Mutating a minibinder against an EthD domain-containing protein

The target is an EthD domain-containing protein from Rhodobacterales.

Target sequence: MGSERQDVKRTSFLAAKDGIERDDFIAYWTGIHAPIAAKLPGLVHYSISILDGAQALRSPGGREVIGFATLGFASDADVGPAVGSPEGAAAARDLENFAEEVLRFEVQDTVLID

Starting binder sequence: SKLQELKDMLDFMKQILQYFKKNNMNEKTRELLKASRKEAKELLKNADDEQKKAIKDFQKYLDEFEKSL

A model of the two together, with the target as the first chain:
Amino acid sequence: MGSERQDVKRTSFLAAKDGIERDDFIAYWTGIHAPIAAKLPGLVHYSISILDGAQALRSPGGREVIGFATLGFASDADVGPAVGSPEGAAAARDLENFAEEVLRFEVQDTVLID
Amino acid sequence: SKLQELKDMLDFMKQILQYFKKNNMNEKTRELLKASRKEAKELLKNADDEQKKAIKDFQKYLDEFEKSL
Repeated sequence: MGSERQDVKRTSFLAAKDGIERDDFIAYWTGIHAPIAAKLPGLVHYSISILDGAQALRSPGGREVIGFATLGFASDADVGPAVGSPEGAAAARDLENFAEEVLRFEVQDTVLID
Repeated sequence: SKLQELKDMLDFMKQILQYFKKNNMNEKTRELLKASRKEAKELLKNADDEQKKAIKDFQKYLDEFEKSL
């Protein structure tokens, strides 16, 4: 019924901080961090993908990249208010408890199948 | 060095593209390919001669990678 939607997606690749084992990292990320990040205002998509450890990707610093998360917003104008919100600040603070962000990228997508 | 840091990050982006392709993650592949092209253009704006060569080699890689999809 509605018009074709243009989403902004932010994808972040994460490695564990020193001293955090892979299984503990995944449990914290999905169990503690994700509920905090899911509260971002304007969020229309949120997914976490855990990479198969047998096909490990290595950051430039040699750390295992454990996975990536994708946050989606309905428009570019929604990103700043979400990141700058109290919820955005809480998510950013919590990220520092367990993760190193290795790479982040953003795209604008035409959503063809939803 | 800054040049080596640039090369290492470009190589990491290549690794991710190959991983997504190998695992049939077509939406993520296209997303990263688009983001990679945008980033390469931004990086060229302030690149010195050695950095420009690395970035242009990366752009050529992206062109060949896209043909392989």

Every structure and binding outcome here is a prediction, with no experimental measurement behind it.

What happens to affinity when N23D/A35I is introduced into the starting binder?

Result: predicted affinity falls. In the binder's first helix, Asn23 hydrogen-bonds to target Gln55, and in its second, Ala35 rests against target Phe105. The mutant cannot be placed reliably, so either the new charge or the added bulk could be responsible. The starting design remains the current lead.

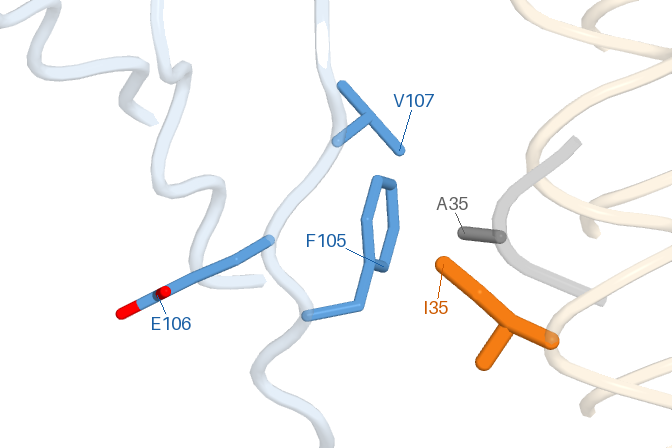
A35I is shown beside target Phe105, Glu106 and Val107, with the old side chain gray, the new one orange and target residues blue. In every panel, a dashed line is a polar contact in that particular model; the text counts only contacts that most of the models share.

Is binding increased, decreased or unchanged by E27N/E31D?

Result: essentially unchanged in the prediction, so the current lead stays. Both second-helix glutamates lie near the negatively charged target Asp109. Asn27 removes one like charge but finds no lasting contact, while Asp31 still touches target Val107 and keeps its charge near Asp109.

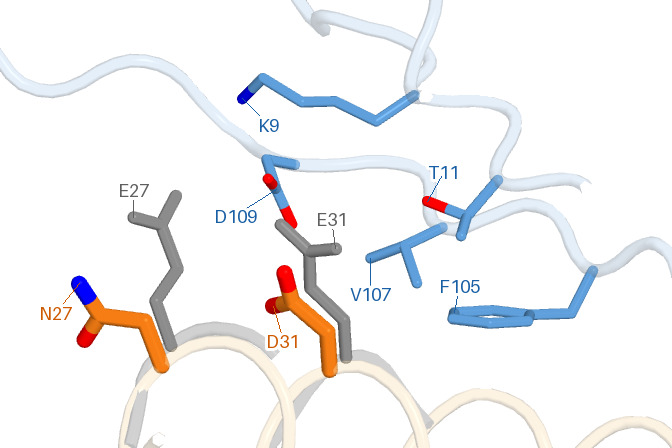
E27N and E31D are shown with target Lys9, Val107 and Asp109.

True or false: would Y19L/K34I outperform the current lead?

Result: true, it is predicted to bind better and becomes the current lead. On the first helix, Leu19 meets target Leu51, Gln55 and Leu57 just as tyrosine does, and may fit this leucine-rich patch more neatly. On the second, Ile34 gives up the lysine's hydrogen bond to the backbone of target Gln108, while binder Lys28 gains one to target Thr11. Neither mutation can be credited alone.

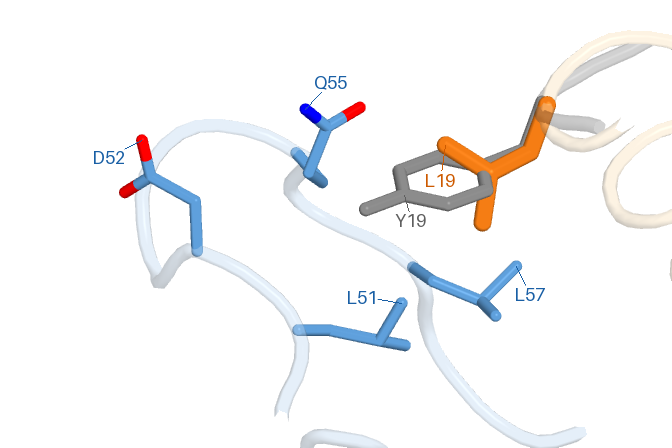
Y19L is shown among target Leu51, Asp52, Gln55 and Leu57.

How does affinity respond to F20H/L32R?

Result: predicted affinity falls sharply. In the current lead, first-helix Phe20 lies against target Phe13 and Phe68, and second-helix Leu32 against target Phe105. The mutant has no dependable binding arrangement, plausibly because burying polar or charged groups on these rings costs them their contact with water.

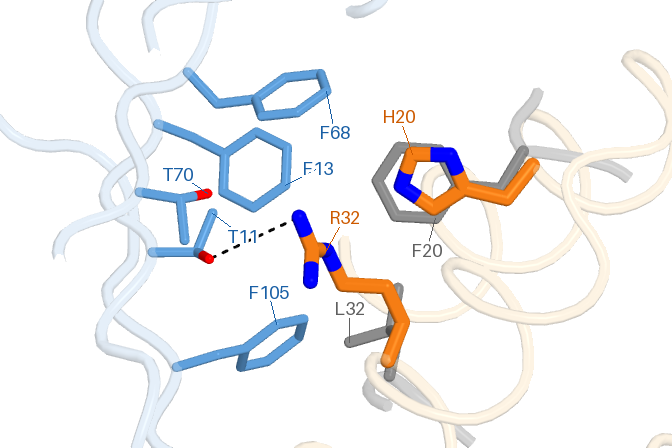
F20H and L32R are shown with target Phe13, Phe68 and Phe105.

Does D8G/F20Y/R30G/L32Y leave binding increased, decreased or unchanged?

Result: greatly decreased, by prediction. Binder Asp8 and Arg30 only graze target Pro60 and Asp109, respectively, but glycine tends to loosen helices. The tyrosines add a hydroxyl where Phe20 meets target Phe13 and Phe68, and bulk where Leu32 meets target Phe105. No trustworthy complex emerges to distinguish these possible costs.

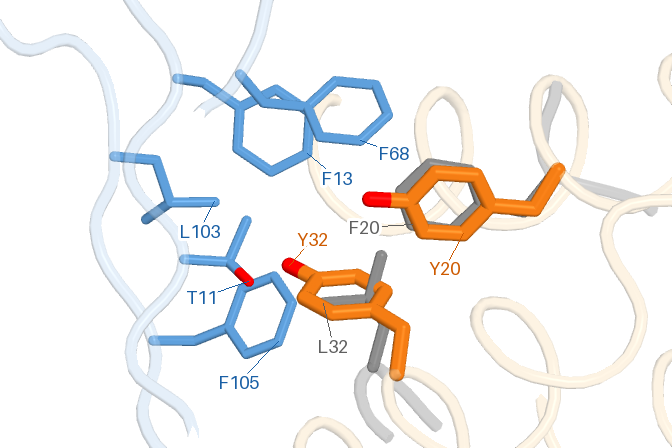
F20Y and L32Y appear beside target Phe13, Phe68 and Phe105.

True or false: would F20Q/E31K bind better than the current lead?

Result: false, it is expected to bind far worse. Gln20 removes the ring that meets target Phe13 and Phe68. Lys31 replaces a glutamate that touches target Val107 close to Asp109, a charge reversal that looks helpful on paper, yet the pair yields no convincing placement.

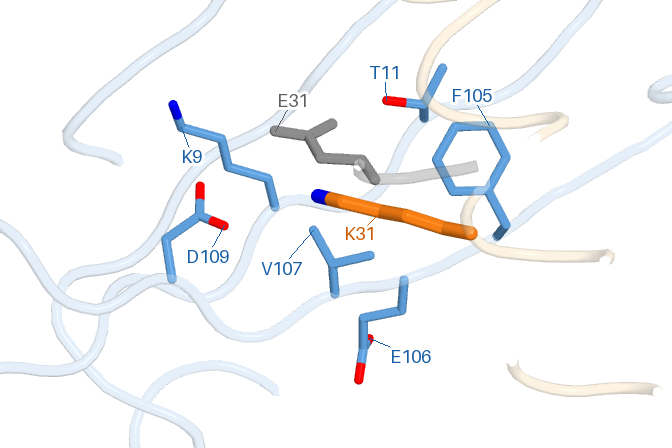
E31K, laid onto the earlier design's pose, is shown with target Lys9, Val107 and Asp109.

What happens to affinity with Q15E/E31K?

Result: computed affinity drops steeply. First-helix Gln15 only brushes the target loop at Ala56, Leu57 and Arg58, and the mutant's contacts are too uncertain to read. Lys31 again comes under suspicion, since target Lys9 is also nearby and could repel it, but Glu15 may contribute.

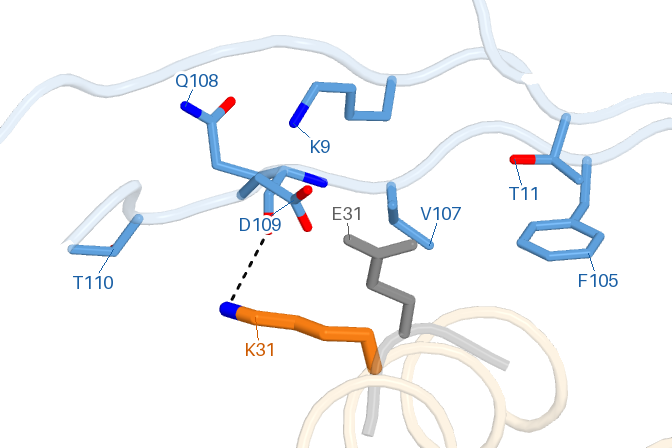
E31K is shown with target Lys9, Thr11, Val107 and Asp109.

How would you classify binding after L32A/N46T: increased, decreased or unchanged?

Result: increased in the prediction, and this design becomes the current lead. Ala32 keeps the leucine's contact with target Phe105, and binder Gln15 gains a hydrogen bond to the backbone of target Arg58. Position 46, farther along the second helix, has no stable contact before or after. The smaller residue at 32 may let the binder settle better, though it is not tested alone.

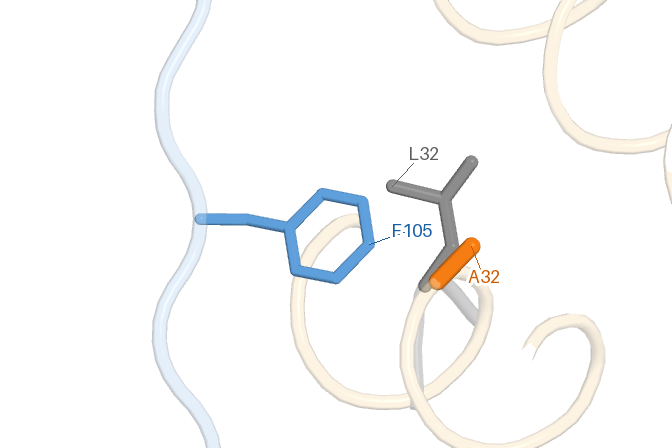
L32A is shown beside target Phe105.

True or false: would K56F/E64D beat the current lead?

Result: false, the two roughly tie in predicted binding, and the mutations are not kept. Both positions belong to the binder's third helix, where neither the old nor the new side chains engage the target.

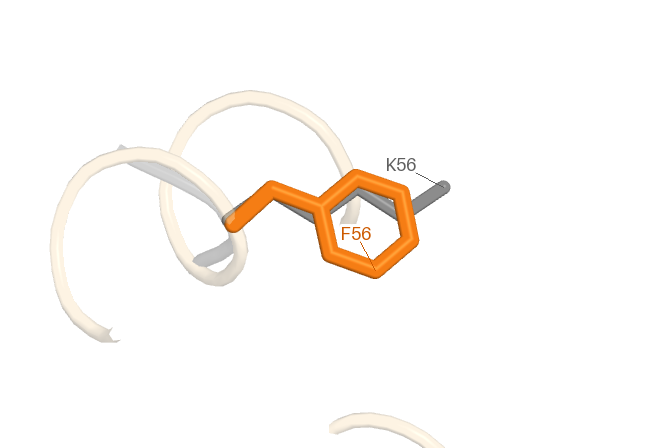
K56F is shown with no target residue close enough to draw.

What does M9P/F12H do to affinity?

Result: predicted affinity holds about steady. In the current lead's first helix, Met9 touches target Pro60, while Phe12 nestles among target Leu57, Arg58, Ser59, Pro60, Val65, Val102 and Leu103. The mutant sits differently: Pro9 makes no lasting contact, and His12 hydrogen-bonds to target Tyr28 and Asp94 and leans on Ile36. The tie therefore does not show that Phe12 is dispensable at the original site. The current lead stays.

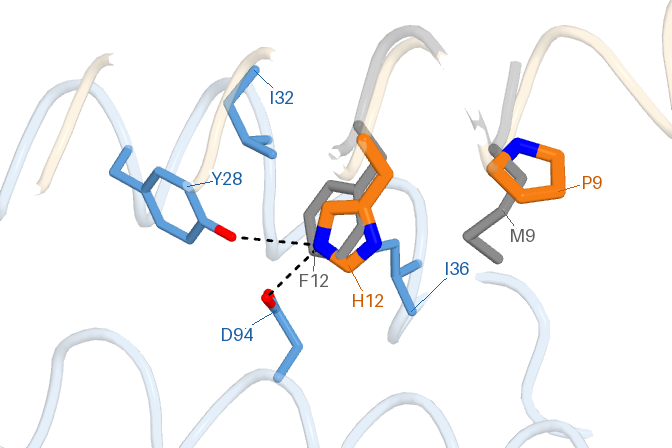
M9P and F12H are shown near target Tyr28, Ile36 and Asp94, with the old binder laid onto the new pose.

Is binding increased, decreased or unchanged with M13E/I16V?

Result: decreased, as modelled. On the first helix, Glu13 touches target Leu103 more fully than methionine does, but the shorter Val16 keeps target Phe13 while losing Leu57. Binder Gln15 also loses its hydrogen bond to target Arg58, and binder Glu31 its salt bridge to target Lys9. Thinner packing and a charge beside a nonpolar residue are both plausible costs.

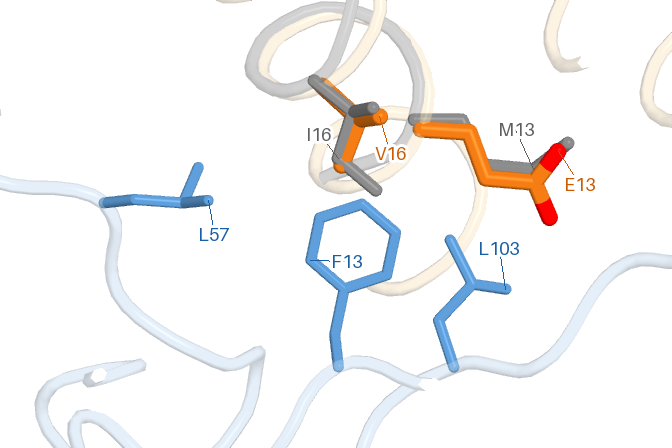
M13E and I16V are shown with target Phe13, Leu57 and Leu103.

True or false: would F12Y/M25Q/E31K/A32G outperform the current lead?

Result: false, its predicted binding is much weaker. The binder shifts, with Tyr12 leaving the phenylalanine's pocket for target Ile32, Ile36 and Asp94. In the binder's loop, Gln25 trades the methionine's packing against target Phe68 for glancing contacts elsewhere. Lys31 loses target Lys9 and Val107, and Gly32 loses target Phe105. The blame cannot be assigned to any one mutation.

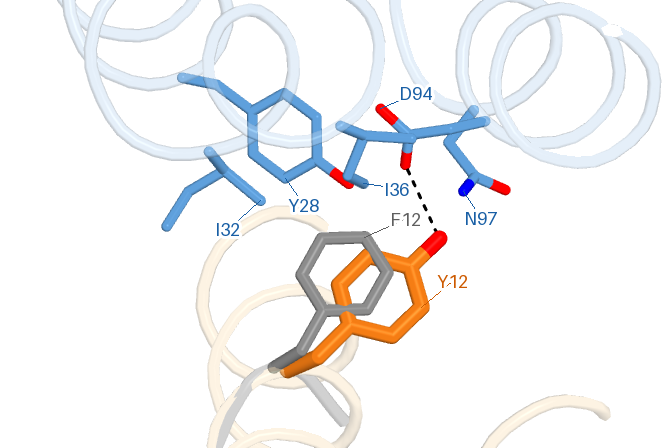
F12Y is shown near target Ile32, Ile36 and Asp94, with the old binder laid onto the new pose.

What happens to affinity when M13Y/N24G/N26K/E39A is introduced?

Result: predicted affinity rises, making this the current lead. Tyr13 lies against target Leu103, which methionine only skims. Binder positions 24, in the loop, and 26 and 39, in the second helix, have no persistent target contact either way, and binder Glu31 loses its salt bridge to target Lys9. The ring's broader surface is a reasonable explanation, although the other mutations could help by shaping the binder.

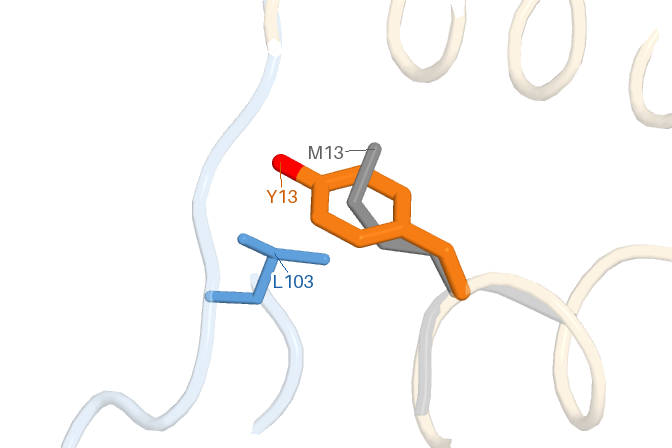
M13Y is shown beside target Leu103.

Would you call binding increased, decreased or unchanged by I16V/L19A?

Result: strongly decreased in the prediction. Val16 again loses target Leu57. Ala19 now touches that residue but gives up the leucine's contacts with target Leu51 and Gln55. Binder Phe12 also loses target Leu57 and Pro60 while gaining Phe13. Trimming two neighbors on one helical face seems to leave this patch underfilled.

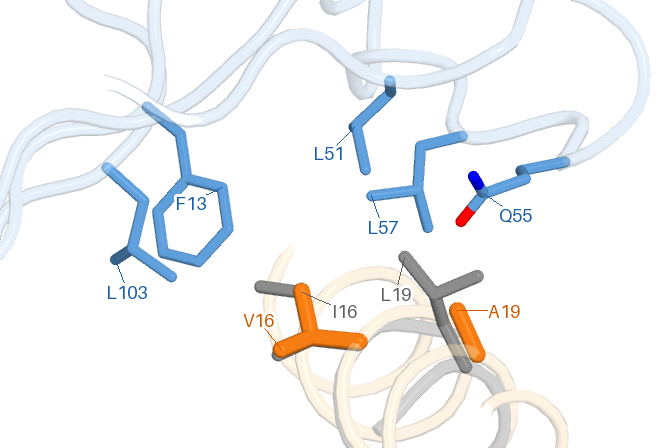
I16V and L19A are shown with target Phe13, Leu51, Gln55 and Leu57.

True or false: would F12Y/L19G/F20L/R30K improve on the current lead?

Result: false, it is predicted to bind far more weakly. Three packing residues change together: Phe12 in its pocket, Leu19 against target Leu51 and Gln55, and Phe20 against target Phe13 and Phe68. Lys30 preserves the charge of Arg30, which by now forms a salt bridge with target Asp109. Disrupted packing seems the likelier cause, but there is no reliable complex to inspect.

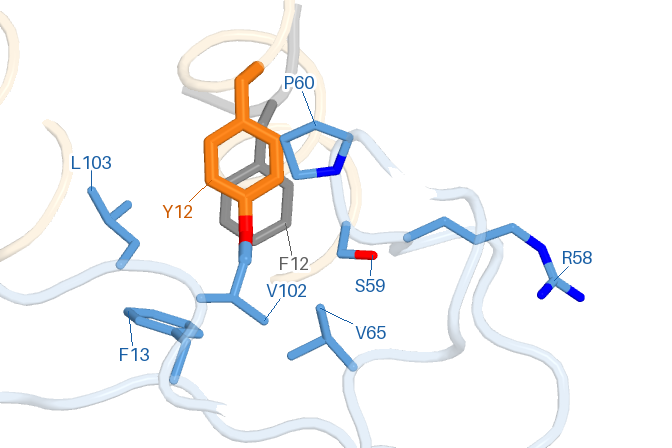
F12Y is shown among target Arg58, Pro60, Val65, Val102 and Leu103.

Where does affinity go with N23D/E27I?

Result: computed affinity falls a long way. Binder Asn23 now only grazes target Gln55, and replacing Glu27 removes a like charge near target Asp109, yet the mutant finds no secure placement. These contacts do not explain so large a loss.

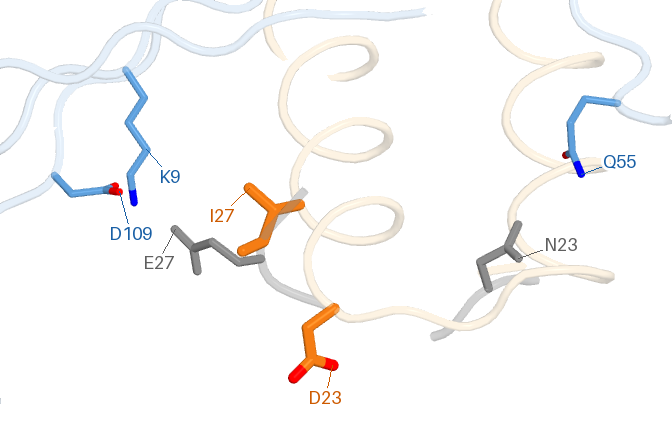
N23D and E27I, laid onto the earlier design's pose, are shown with target Lys9, Gln55 and Asp109.

Is binding increased, decreased or unchanged after L19G/E27K/A32L/I34L?

Result: greatly decreased, as modelled. Gly19 removes the side chain that meets target Leu51 and Gln55, Leu32 restores bulk beside target Phe105, and Leu34 reshapes a residue that now touches target Val107. Any attraction between Lys27 and target Asp109 apparently fails to compensate, though the mutant's position on the target is unresolved.

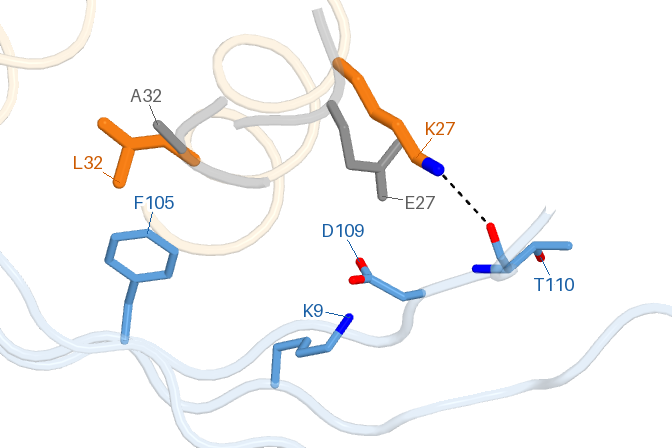
E27K and A32L are shown with target Lys9, Phe105 and Asp109.

True or false: would F20H/R30Q outperform the current lead?

Result: false, its expected binding is far weaker. His20 keeps target Phe68 but loses Phe13, and Gln30 forfeits the salt bridge to target Asp109. Binder Glu31 gains a hydrogen bond to target Thr11, which seems too little to offset both losses.

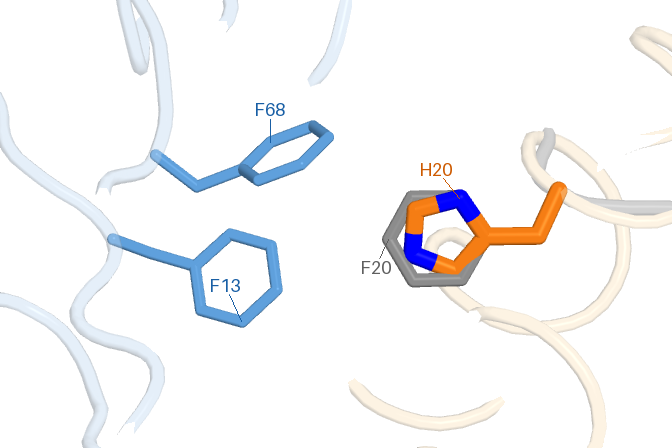
F20H is shown with target Phe13 and Phe68.

The best design overall is the current lead, which carries M13Y/Y19L/N24G/N26K/L32A/K34I/E39A/N46T. It is predicted to bind far better than the starting binder, and its interface is modelled with confidence.

Final binder sequence: SKLQELKDMLDFYKQILQLFKKNGMKEKTREALIASRKAAKELLKTADDEQKKAIKDFQKYLDEFEKSL

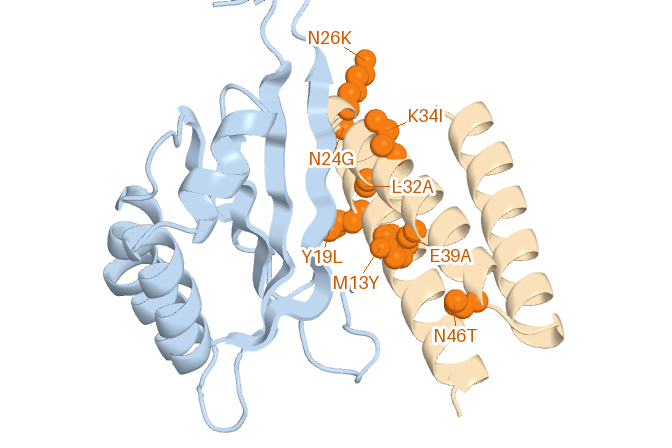
The whole final complex is shown with the target pale blue, the binder pale orange and the side chains that differ from the start as orange spheres.

So what does this target want from a binder? The predictions favor a substantial nonpolar face on the first helix. Binder Phe12 fills the pocket between the target's Leu57 to Pro60 loop, Val65, Val102 and Leu103. Ile16 spans target Phe13 and Leu57, Leu19 covers target Leu51 and Gln55, and Phe20 bridges target Phe13 and Phe68. Alongside them, Tyr13 meets target Leu103, Gln15 bonds to the backbone of target Arg58, and the loop's Met25 rests on target Phe68.

On the second helix, the predictions favor small alanines at 32 and 35 against target Phe105, with Glu31 and Ile34 against target Val107. Long basic side chains supply the polar links, from Lys28 to target Thr11 and Thr70 and from Arg30 to target Asp109.

They disfavor designs that replace binder Phe20, shrink Ile16 or Leu19, add bulk at 32 or 35, or carry Tyr12, Asp23 or Lys31. Because every design changes several residues at once, each of these preferences is an inference from combinations.